# Nanobody design against the addiction module toxin RelE

Target, RelE from unclassified Elusimicrobiota: MPAQLKYEDILIHAGHYFAAEWYFTAEGRVPAFDYYSVLSELDQDRFDDLIRYFCDAKPGTLMPKTFYRIEDPVHKIYALKPRDERFFTFTTLDAKIIVTNAYHKHSQQMTKADMECLETAARCKRDYLRRAKDGTYYEKR

Starting nanobody, numbered sequentially along the chain: DVQLQASGGGSVQAGGSLRLSCVASQNIKNFRRVGWYRQVPGSQRERVALIYMGLINYAGSVEGRFTISRDNAKNSIYLQMNNLKPEDSAVYYCRAYDDGAYWGQGTQVTVSS

Structure prediction before any mutation:
Amino acid sequence: MPAQLKYEDILIHAGHYFAAEWYFTAEGRVPAFDYYSVLSELDQDRFDDLIRYFCDAKPGTLMPKTFYRIEDPVHKIYALKPRDERFFTFTTLDAKIIVTNAYHKHSQQMTKADMECLETAARCKRDYLRRAKDGTYYEKR
Amino acid sequence: DVQLQASGGGSVQAGGSLRLSCVASQNIKNFRRVGWYRQVPGSQRERVALIYMGLINYAGSVEGRFTISRDNAKNSIYLQMNNLKPEDSAVYYCRAYDDGAYWGQGTQVTVSS
Repeated sequence: MPAQLKYEDILIHAGHYFAAEWYFTAEGRVPAFDYYSVLSELDQDRFDDLIRYFCDAKPGTLMPKTFYRIEDPVHKIYALKPRDERFFTFTTLDAKIIVTNAYHKHSQQMTKADMECLETAARCKRDYLRRAKDGTYYEKR
Repeated sequence: DVQLQASGGGSVQAGGSLRLSCVASQNIKNFRRVGWYRQVPGSQRERVALIYMGLINYAGSVEGRFTISRDNAKNSIYLQMNNLKPEDSAVYYCRAYDDGAYWGQGTQVTVSS
């Protein structure tokens, strides 16, 4: 964990069944929070509500596809969907949901730029899993 | 119901500094988001600074000049405004959010050239 970050900075919500966290790079960037921080109050409130709902629902509860949907079946990347925003996520074996990055949905079909955001989410997941396995993701430097 | 009281506004020459304070009537440690907003008459309210838990974001126009902070023991949110410019003149509002939004009353900041 970069020296400028503390765990309480990246913790979004400690729910009954899941904890939600912002993904962070080895350099200390927090891409999904950077995106979130410039959203309207309504979109921020919607995101917060979806996170709480996900983290407090019993495991196996189905969320409507309007709020939570698989976007990359190969890498198991899901999107949380506050209105027209898409926040990419993955879950972990220790009951975390990690929020990697986001994009604004302009149309029903993903553009090339939108697909690059999805590819970025997969890279973030690989980086998270590598650093978590190595014991370097959560450890203070 | 939470009440927010903003203060510290005033008149200052360009290049000067002001410190805004926002005091809550109840414990603010549970508010995940707190921020400062400003509004010029006839325009939309804009976010100036945001604290989400411990992460901070600033509007590009104020980054490097303004500092948001919170003191949970004093139930207070602060905005330190340095190197003020005439375009910073506005009514400033504090906001806190948990299950609902709470707004402070505005405090006027006027920066003369």

All structures and binding effects described here are computed, and none has been measured.

## CDR2 and the surface around target Ser37

The first mutant, p.Met53Val/p.Asn57Ser, has a much higher predicted affinity than the starting nanobody. Both substitutions shorten CDR2 side chains. Binder Val53 only grazes target Glu8 and Leu11, as methionine did, while binder Ser57 keeps the asparagine's hydrogen bond to target Ser37 without pressing against it. These modest differences do not explain so large a gain. The mutant becomes the current lead.

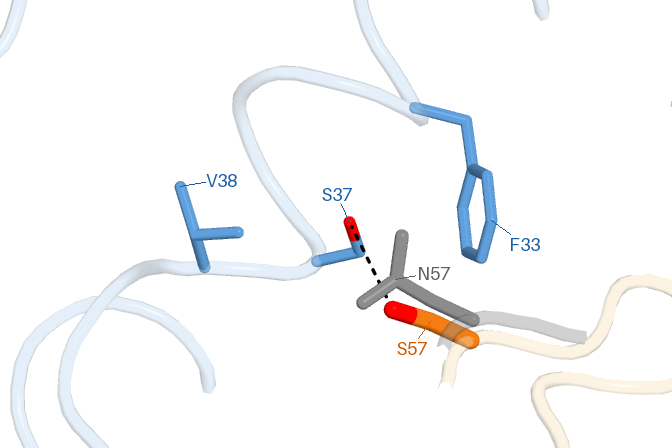
The p.Asn57Ser substitution beside target Phe33, Ser37 and Val38, with the old side chain gray, the new one orange and target residues blue. Throughout, dashed lines are the polar contacts of just the one model drawn; the text counts only contacts that most of the models share.

With p.Leu50Tyr/p.Gly54Tyr, predicted affinity decreases. Binder Tyr50 rests against target Ser37 as leucine did and adds hydrogen bonds to its backbone and to target Gln44. Binder Tyr54 settles against target Asp9. However, binder Arg47 and Ser57 lose their hydrogen bonds to target Ser37, and binder Tyr52 leaves target Ile12. The added rings may disturb their neighbours, and the lead is unchanged.

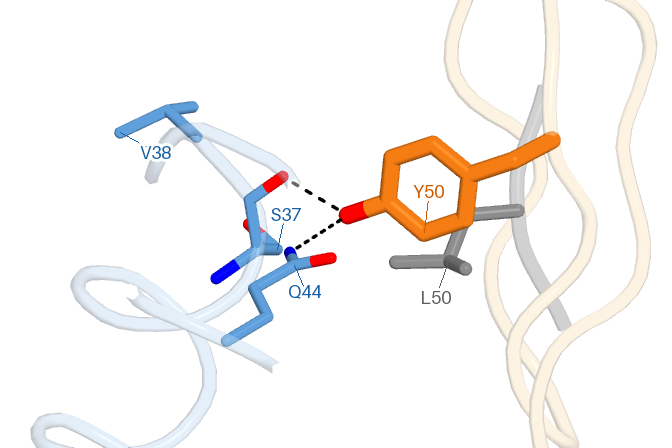
The p.Leu50Tyr substitution with target Ser37, Val38 and Gln44.

Combining p.Leu50Val/p.Leu55Glu/p.Asp98Glu/p.Asp99Lys is expected to reduce affinity greatly. The mutant cannot be placed reliably on the target, so only the old contacts offer clues. Glutamate replaces a leucine that lay against target Asp9 and Phe33, and lysine replaces an aspartate paired with target Arg52. Either could bring like charges together, but no single cause can be assigned.

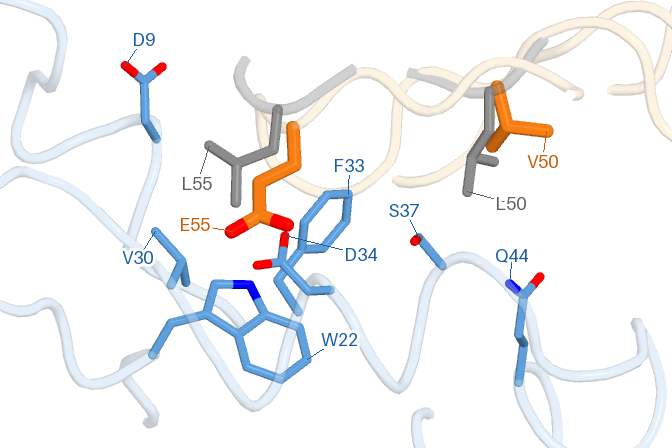
The p.Leu55Glu and p.Leu50Val substitutions, laid onto the earlier design's pose, near target Asp9, Phe33 and Ser37.

The p.Leu50Pro/p.Val53Phe mutant is inferior to the current lead by the score. Binder Phe53 reaches target Tyr36, but Pro50 gives up the leucine's contact with target Ser37, and binder Arg32 comes away from target Ile12. Proline has no backbone NH and suits β-strands poorly, so it may distort the base of CDR2.

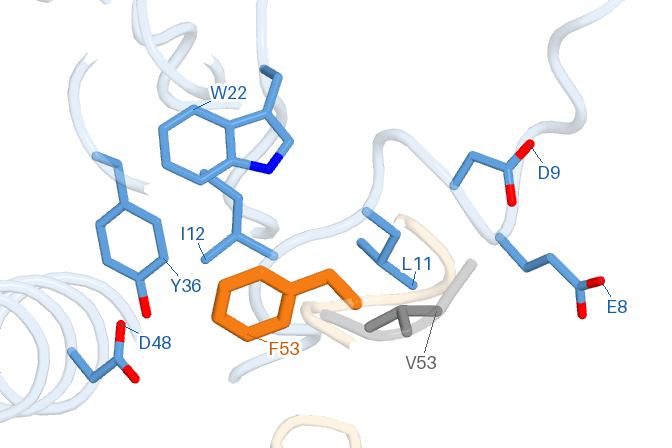
The p.Val53Phe substitution among target Leu11, Ile12, Trp22 and Tyr36.

## The target's aromatic patch and acidic helix

Predicted affinity is far lower for p.Leu55Val/p.Ile56Met/p.Tyr97Asn/p.Asp99Glu. In CDR2, Val55 still meets target Phe33 but no longer Asp9, and position 56 stays marginal. In CDR3, Asn97 merely brushes target Asp45 and Asp48, where tyrosine lay snugly and also hydrogen-bonded to Asp49. The salt bridges from binder position 99 to target Arg52 and from binder Arg95 to target Asp45 disappear. Losses across both loops probably add up.

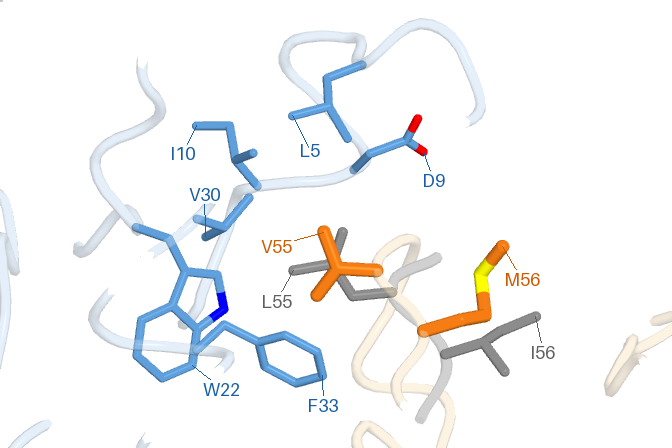
The p.Leu55Val and p.Ile56Met substitutions near target Asp9, Trp22 and Phe33.

A single CDR1 substitution, p.Arg33Tyr, sharply decreases predicted affinity. Binder Arg33 lies along target Tyr36 and Gln44, hydrogen-bonds to them, and forms salt bridges with target Asp45 and Asp48. With tyrosine, no dependable arrangement of the complex emerges. This acidic site appears to need the arginine's reach and positive charge.

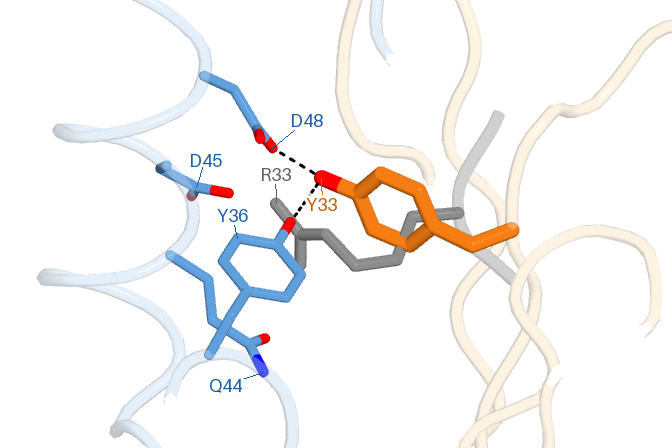
The p.Arg33Tyr substitution facing target Tyr36, Gln44, Asp45 and Asp48.

In CDR2, p.Tyr52His is expected to enhance affinity. Histidine preserves the tyrosine's contacts with target Ile12, Trp22, Phe33 and Tyr36 and adds hydrogen bonds to target Tyr36 and Asp48. Its compact, polar ring seems suited to a spot where aromatic and acidic residues meet. Binder Leu50 also gains contact with target Phe33, and binder Leu55 with target Val30, although binder Arg32 releases target Ile12. This mutant is now the current lead.

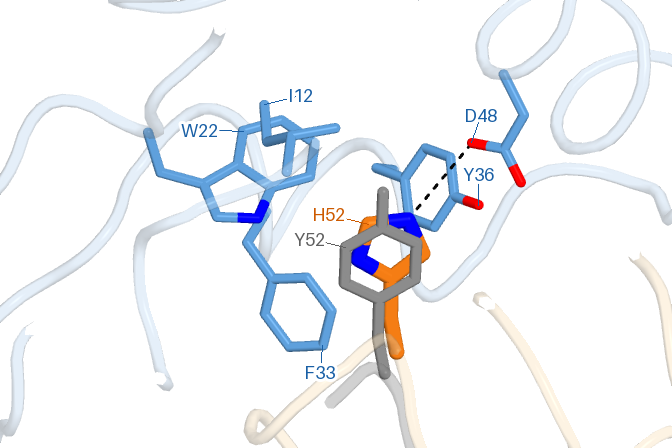
The p.Tyr52His substitution surrounded by target Ile12, Trp22, Phe33, Tyr36 and Asp48.

At the base of CDR3, p.Arg95Tyr lowers predicted affinity. Tyrosine still lies against target Glu41, but offers target Asp45 a neutral hydrogen bond in place of a salt bridge. Binder Arg47 also loses its salt bridge to target Glu41. Added contacts from binder Tyr97 and Trp103 do not make up the difference, which suggests that charge matters here.

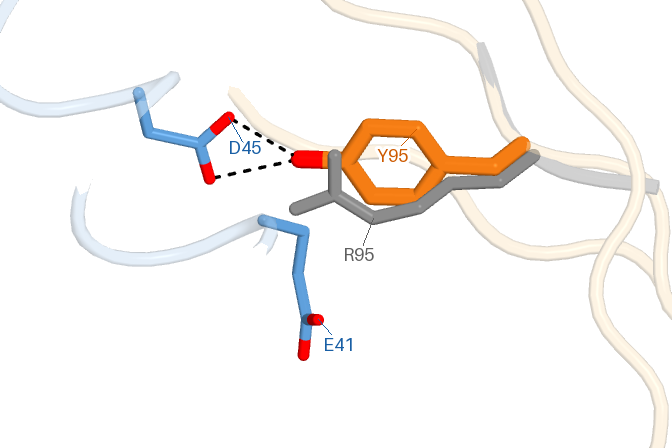
The p.Arg95Tyr substitution beside target Glu41 and Asp45.

The p.Leu55Ile mutant is far inferior by the score. In the current lead, binder Leu55 nestles among target Asp9, Trp22, Val30 and Phe33. Isoleucine keeps these partners except Trp22, and binder Arg47 loses its bonds to target Leu39 and Glu41. The two side chains are isomers, so shape is the likely cause: branching next to the backbone may keep isoleucine from filling the same hollow.

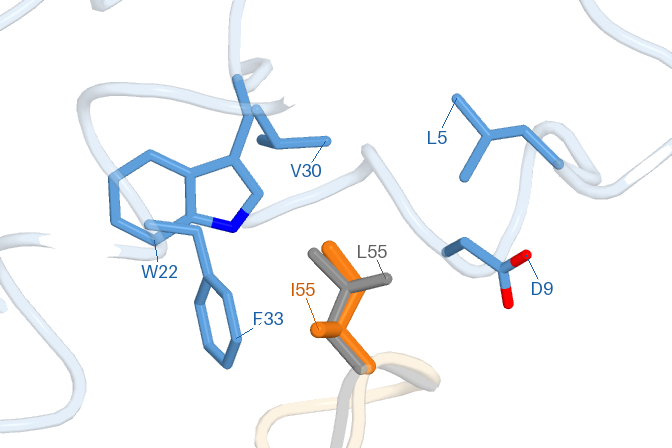
The p.Leu55Ile substitution among target Asp9, Trp22, Val30 and Phe33.

For p.Arg33His/p.Leu55Lys, predicted affinity decreases steeply. Binder His33 hydrogen-bonds to target Asp45 and Asp48, but lacks the arginine's salt bridges and its contacts with target Tyr36 and Gln44. Binder Lys55 misses target Trp22, and binder His52 loses its hydrogen bond to target Tyr36. Both substitutions affect positions already seen to be sensitive, so either may be responsible.

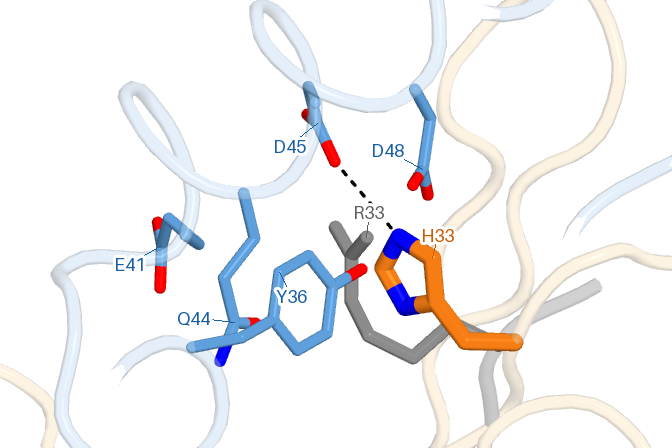
The p.Arg33His substitution with target Tyr36, Gln44, Asp45 and Asp48.

## The flanks at target Asp9 and Arg52

The pair p.Arg32Tyr/p.Ser57Met is expected to reduce affinity. In CDR1, Tyr32 removes a positive charge close to target Arg52, lies against that residue and hydrogen-bonds to target His13, all of which looks favorable. In CDR2, Met57 touches target Phe33 and Ser37 but cannot reproduce the serine's hydrogen bond to Ser37. That loss is a plausible cause, though the two effects are not separated.

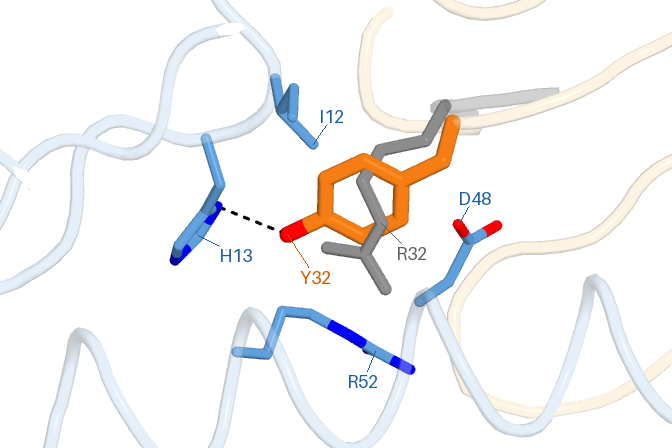
The p.Arg32Tyr substitution near target Ile12, His13, Asp48 and Arg52.

With p.Leu55Ile/p.Ser57Leu/p.Tyr97Glu/p.Ala101Glu, predicted affinity is much lower. The position of the nanobody becomes too uncertain for new contacts to be read. Isoleucine at binder position 55 was already costly alone. In addition, Leu57 lacks the hydroxyl that bonded to target Ser37, and the new glutamates occupy CDR3 positions near target Asp45, where repulsion is likely.

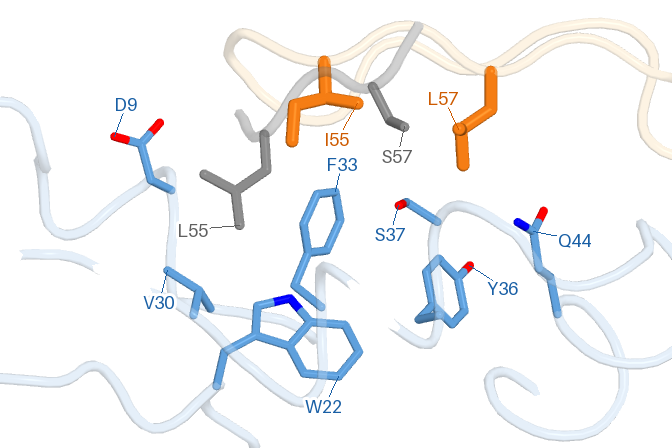
The p.Leu55Ile and p.Ser57Leu substitutions near target Trp22, Val30, Phe33 and Ser37.

Predicted affinity increases with p.Gly54Arg. Glycine at this CDR2 position scarcely reaches target Glu8 and Asp9, whereas arginine lies against both. A long, positive side chain plausibly complements this acidic edge, enough to outweigh the lost contact between binder His52 and target Phe33. The mutant takes over as the current lead.

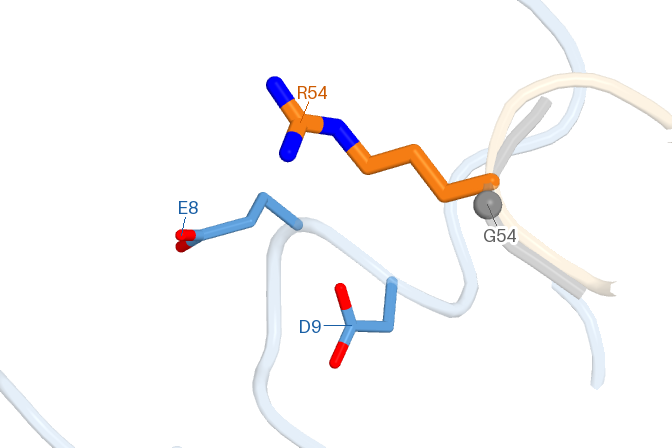
The p.Gly54Arg substitution beside target Glu8 and Asp9.

The p.Arg33Thr/p.Ser57Thr/p.Asp99Ser/p.Ala101Val mutant is greatly inferior by the score. Modelling yields no trustworthy complex. Binder Asp99 and Ala101 had little contact to lose, and threonine at position 57 retains a hydroxyl. Suspicion therefore falls mainly on binder position 33, where a short, neutral threonine cannot replace the salt bridges to target Asp45 and Asp48.

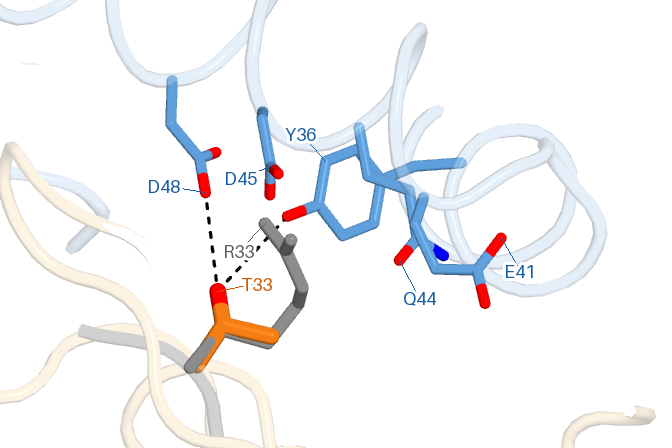
The p.Arg33Thr substitution facing target Tyr36, Glu41, Gln44, Asp45 and Asp48.

In CDR3, p.Asp99Glu leaves predicted affinity essentially unchanged. The aspartate now makes only glancing contact with target Arg52, and the longer glutamate forms a salt bridge with it. Meanwhile, the backbone of binder Asp98 loses its hydrogen bond to the same arginine. The exchange seems to be about even, and the current lead stays.

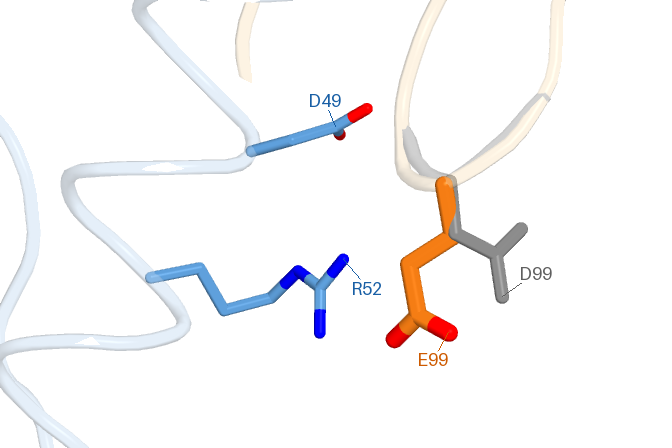
The p.Asp99Glu substitution near target Asp49 and Arg52.

The combination p.Lys29Ser/p.Arg32Tyr/p.Asp98Asn/p.Asp99Gly gives a higher predicted affinity. Binder Tyr32 trades the arginine's hydrogen bond to target His13 for close contact with target Asp48 and Arg52. Position 29 remains free of lasting contact, Asn98 loses the backbone hydrogen bond to target Arg52, and Gly99 just skims target Asp49. Elsewhere, binder Arg33 and Arg54 gain hydrogen bonds to the target backbone at Glu41 and Glu8, respectively. Binder Trp103 moves against target Glu41 as binder Tyr37 and Arg47 let go of it.

Removing CDR3 acids near an acidic helix may help, as may the new ring, but no substitution is isolated. Tyr32 appeared earlier in an inferior mutant, so it does not guarantee a gain. All four substitutions pass into the current lead.

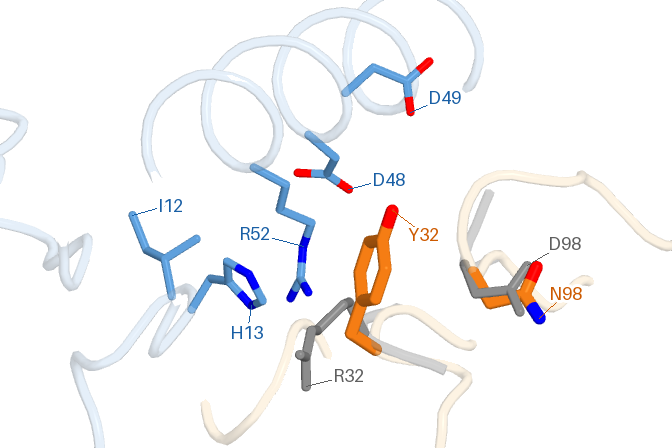
The p.Arg32Tyr and p.Asp98Asn substitutions with target His13, Asp48, Asp49 and Arg52.

Introducing p.Tyr32Phe/p.Leu50Ile/p.Leu55Met/p.Tyr97Arg decreases predicted affinity. Binder Phe32 keeps the tyrosine's partners and adds target His13, while Ile50 shifts from target Phe33 to Ser37. Binder Met55 gains target Val30 but loses Trp22, as isoleucine and lysine did. Binder Arg97 forms salt bridges with target Asp45 and Asp49, yet brings its charge close to target Arg52. That repulsion and the altered CDR2 fit may outweigh the gains, and the lead is retained.

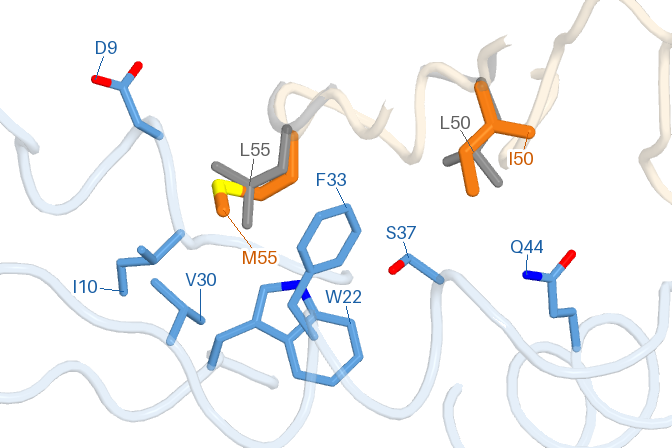
The p.Leu55Met and p.Leu50Ile substitutions near target Trp22, Val30, Phe33 and Ser37.

## What the RelE surface favors

The best design overall carries p.Lys29Ser/p.Arg32Tyr/p.Tyr52His/p.Met53Val/p.Gly54Arg/p.Asn57Ser/p.Asp98Asn/p.Asp99Gly. Its interface is modelled with confidence, and its predicted affinity is far higher than that of the starting nanobody.

Final sequence: DVQLQASGGGSVQAGGSLRLSCVASQNISNFYRVGWYRQVPGSQRERVALIHVRLISYAGSVEGRFTISRDNAKNSIYLQMNNLKPEDSAVYYCRAYNGGAYWGQGTQVTVSS

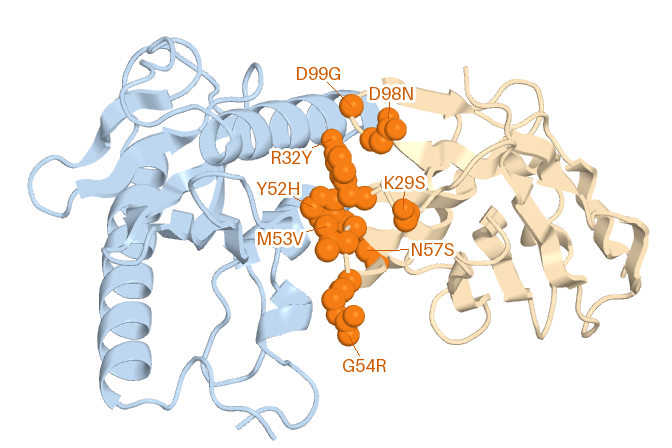
The final complex, with the target pale blue, the binder pale orange and side chains that differ from the start shown as orange spheres.

The predictions favor arginine opposite the target's acidic patches: binder Arg33 at target Asp45 and Asp48, binder Arg95 at target Glu41 and Asp45, and binder Arg54 at target Glu8 and Asp9. On the aromatic patch, they favor precise shape. Binder Leu55 fits against target Trp22 and Phe33, and binder His52 combines ring contact with hydrogen bonds to target Tyr36 and Asp48.

Evidence from combined substitutions is less direct, but it supports Leu50 against target Phe33, Val53 against target Ile12 and a small, hydrogen-bonding Ser57 at target Ser37. It likewise supports binder Tyr32 against target Asp48 and Arg52, and binder Tyr97 along target Asp45 and Asp49. Acids at binder positions 98 and 99 appear dispensable.

Above all, the predictions argue against replacing binder Arg33 or Leu55, even with a close relative. They also suggest avoiding neutralization of binder Arg95, bulky nonpolar residues at position 57, and either charge at position 97, where the target's acids and its Arg52 lie close together.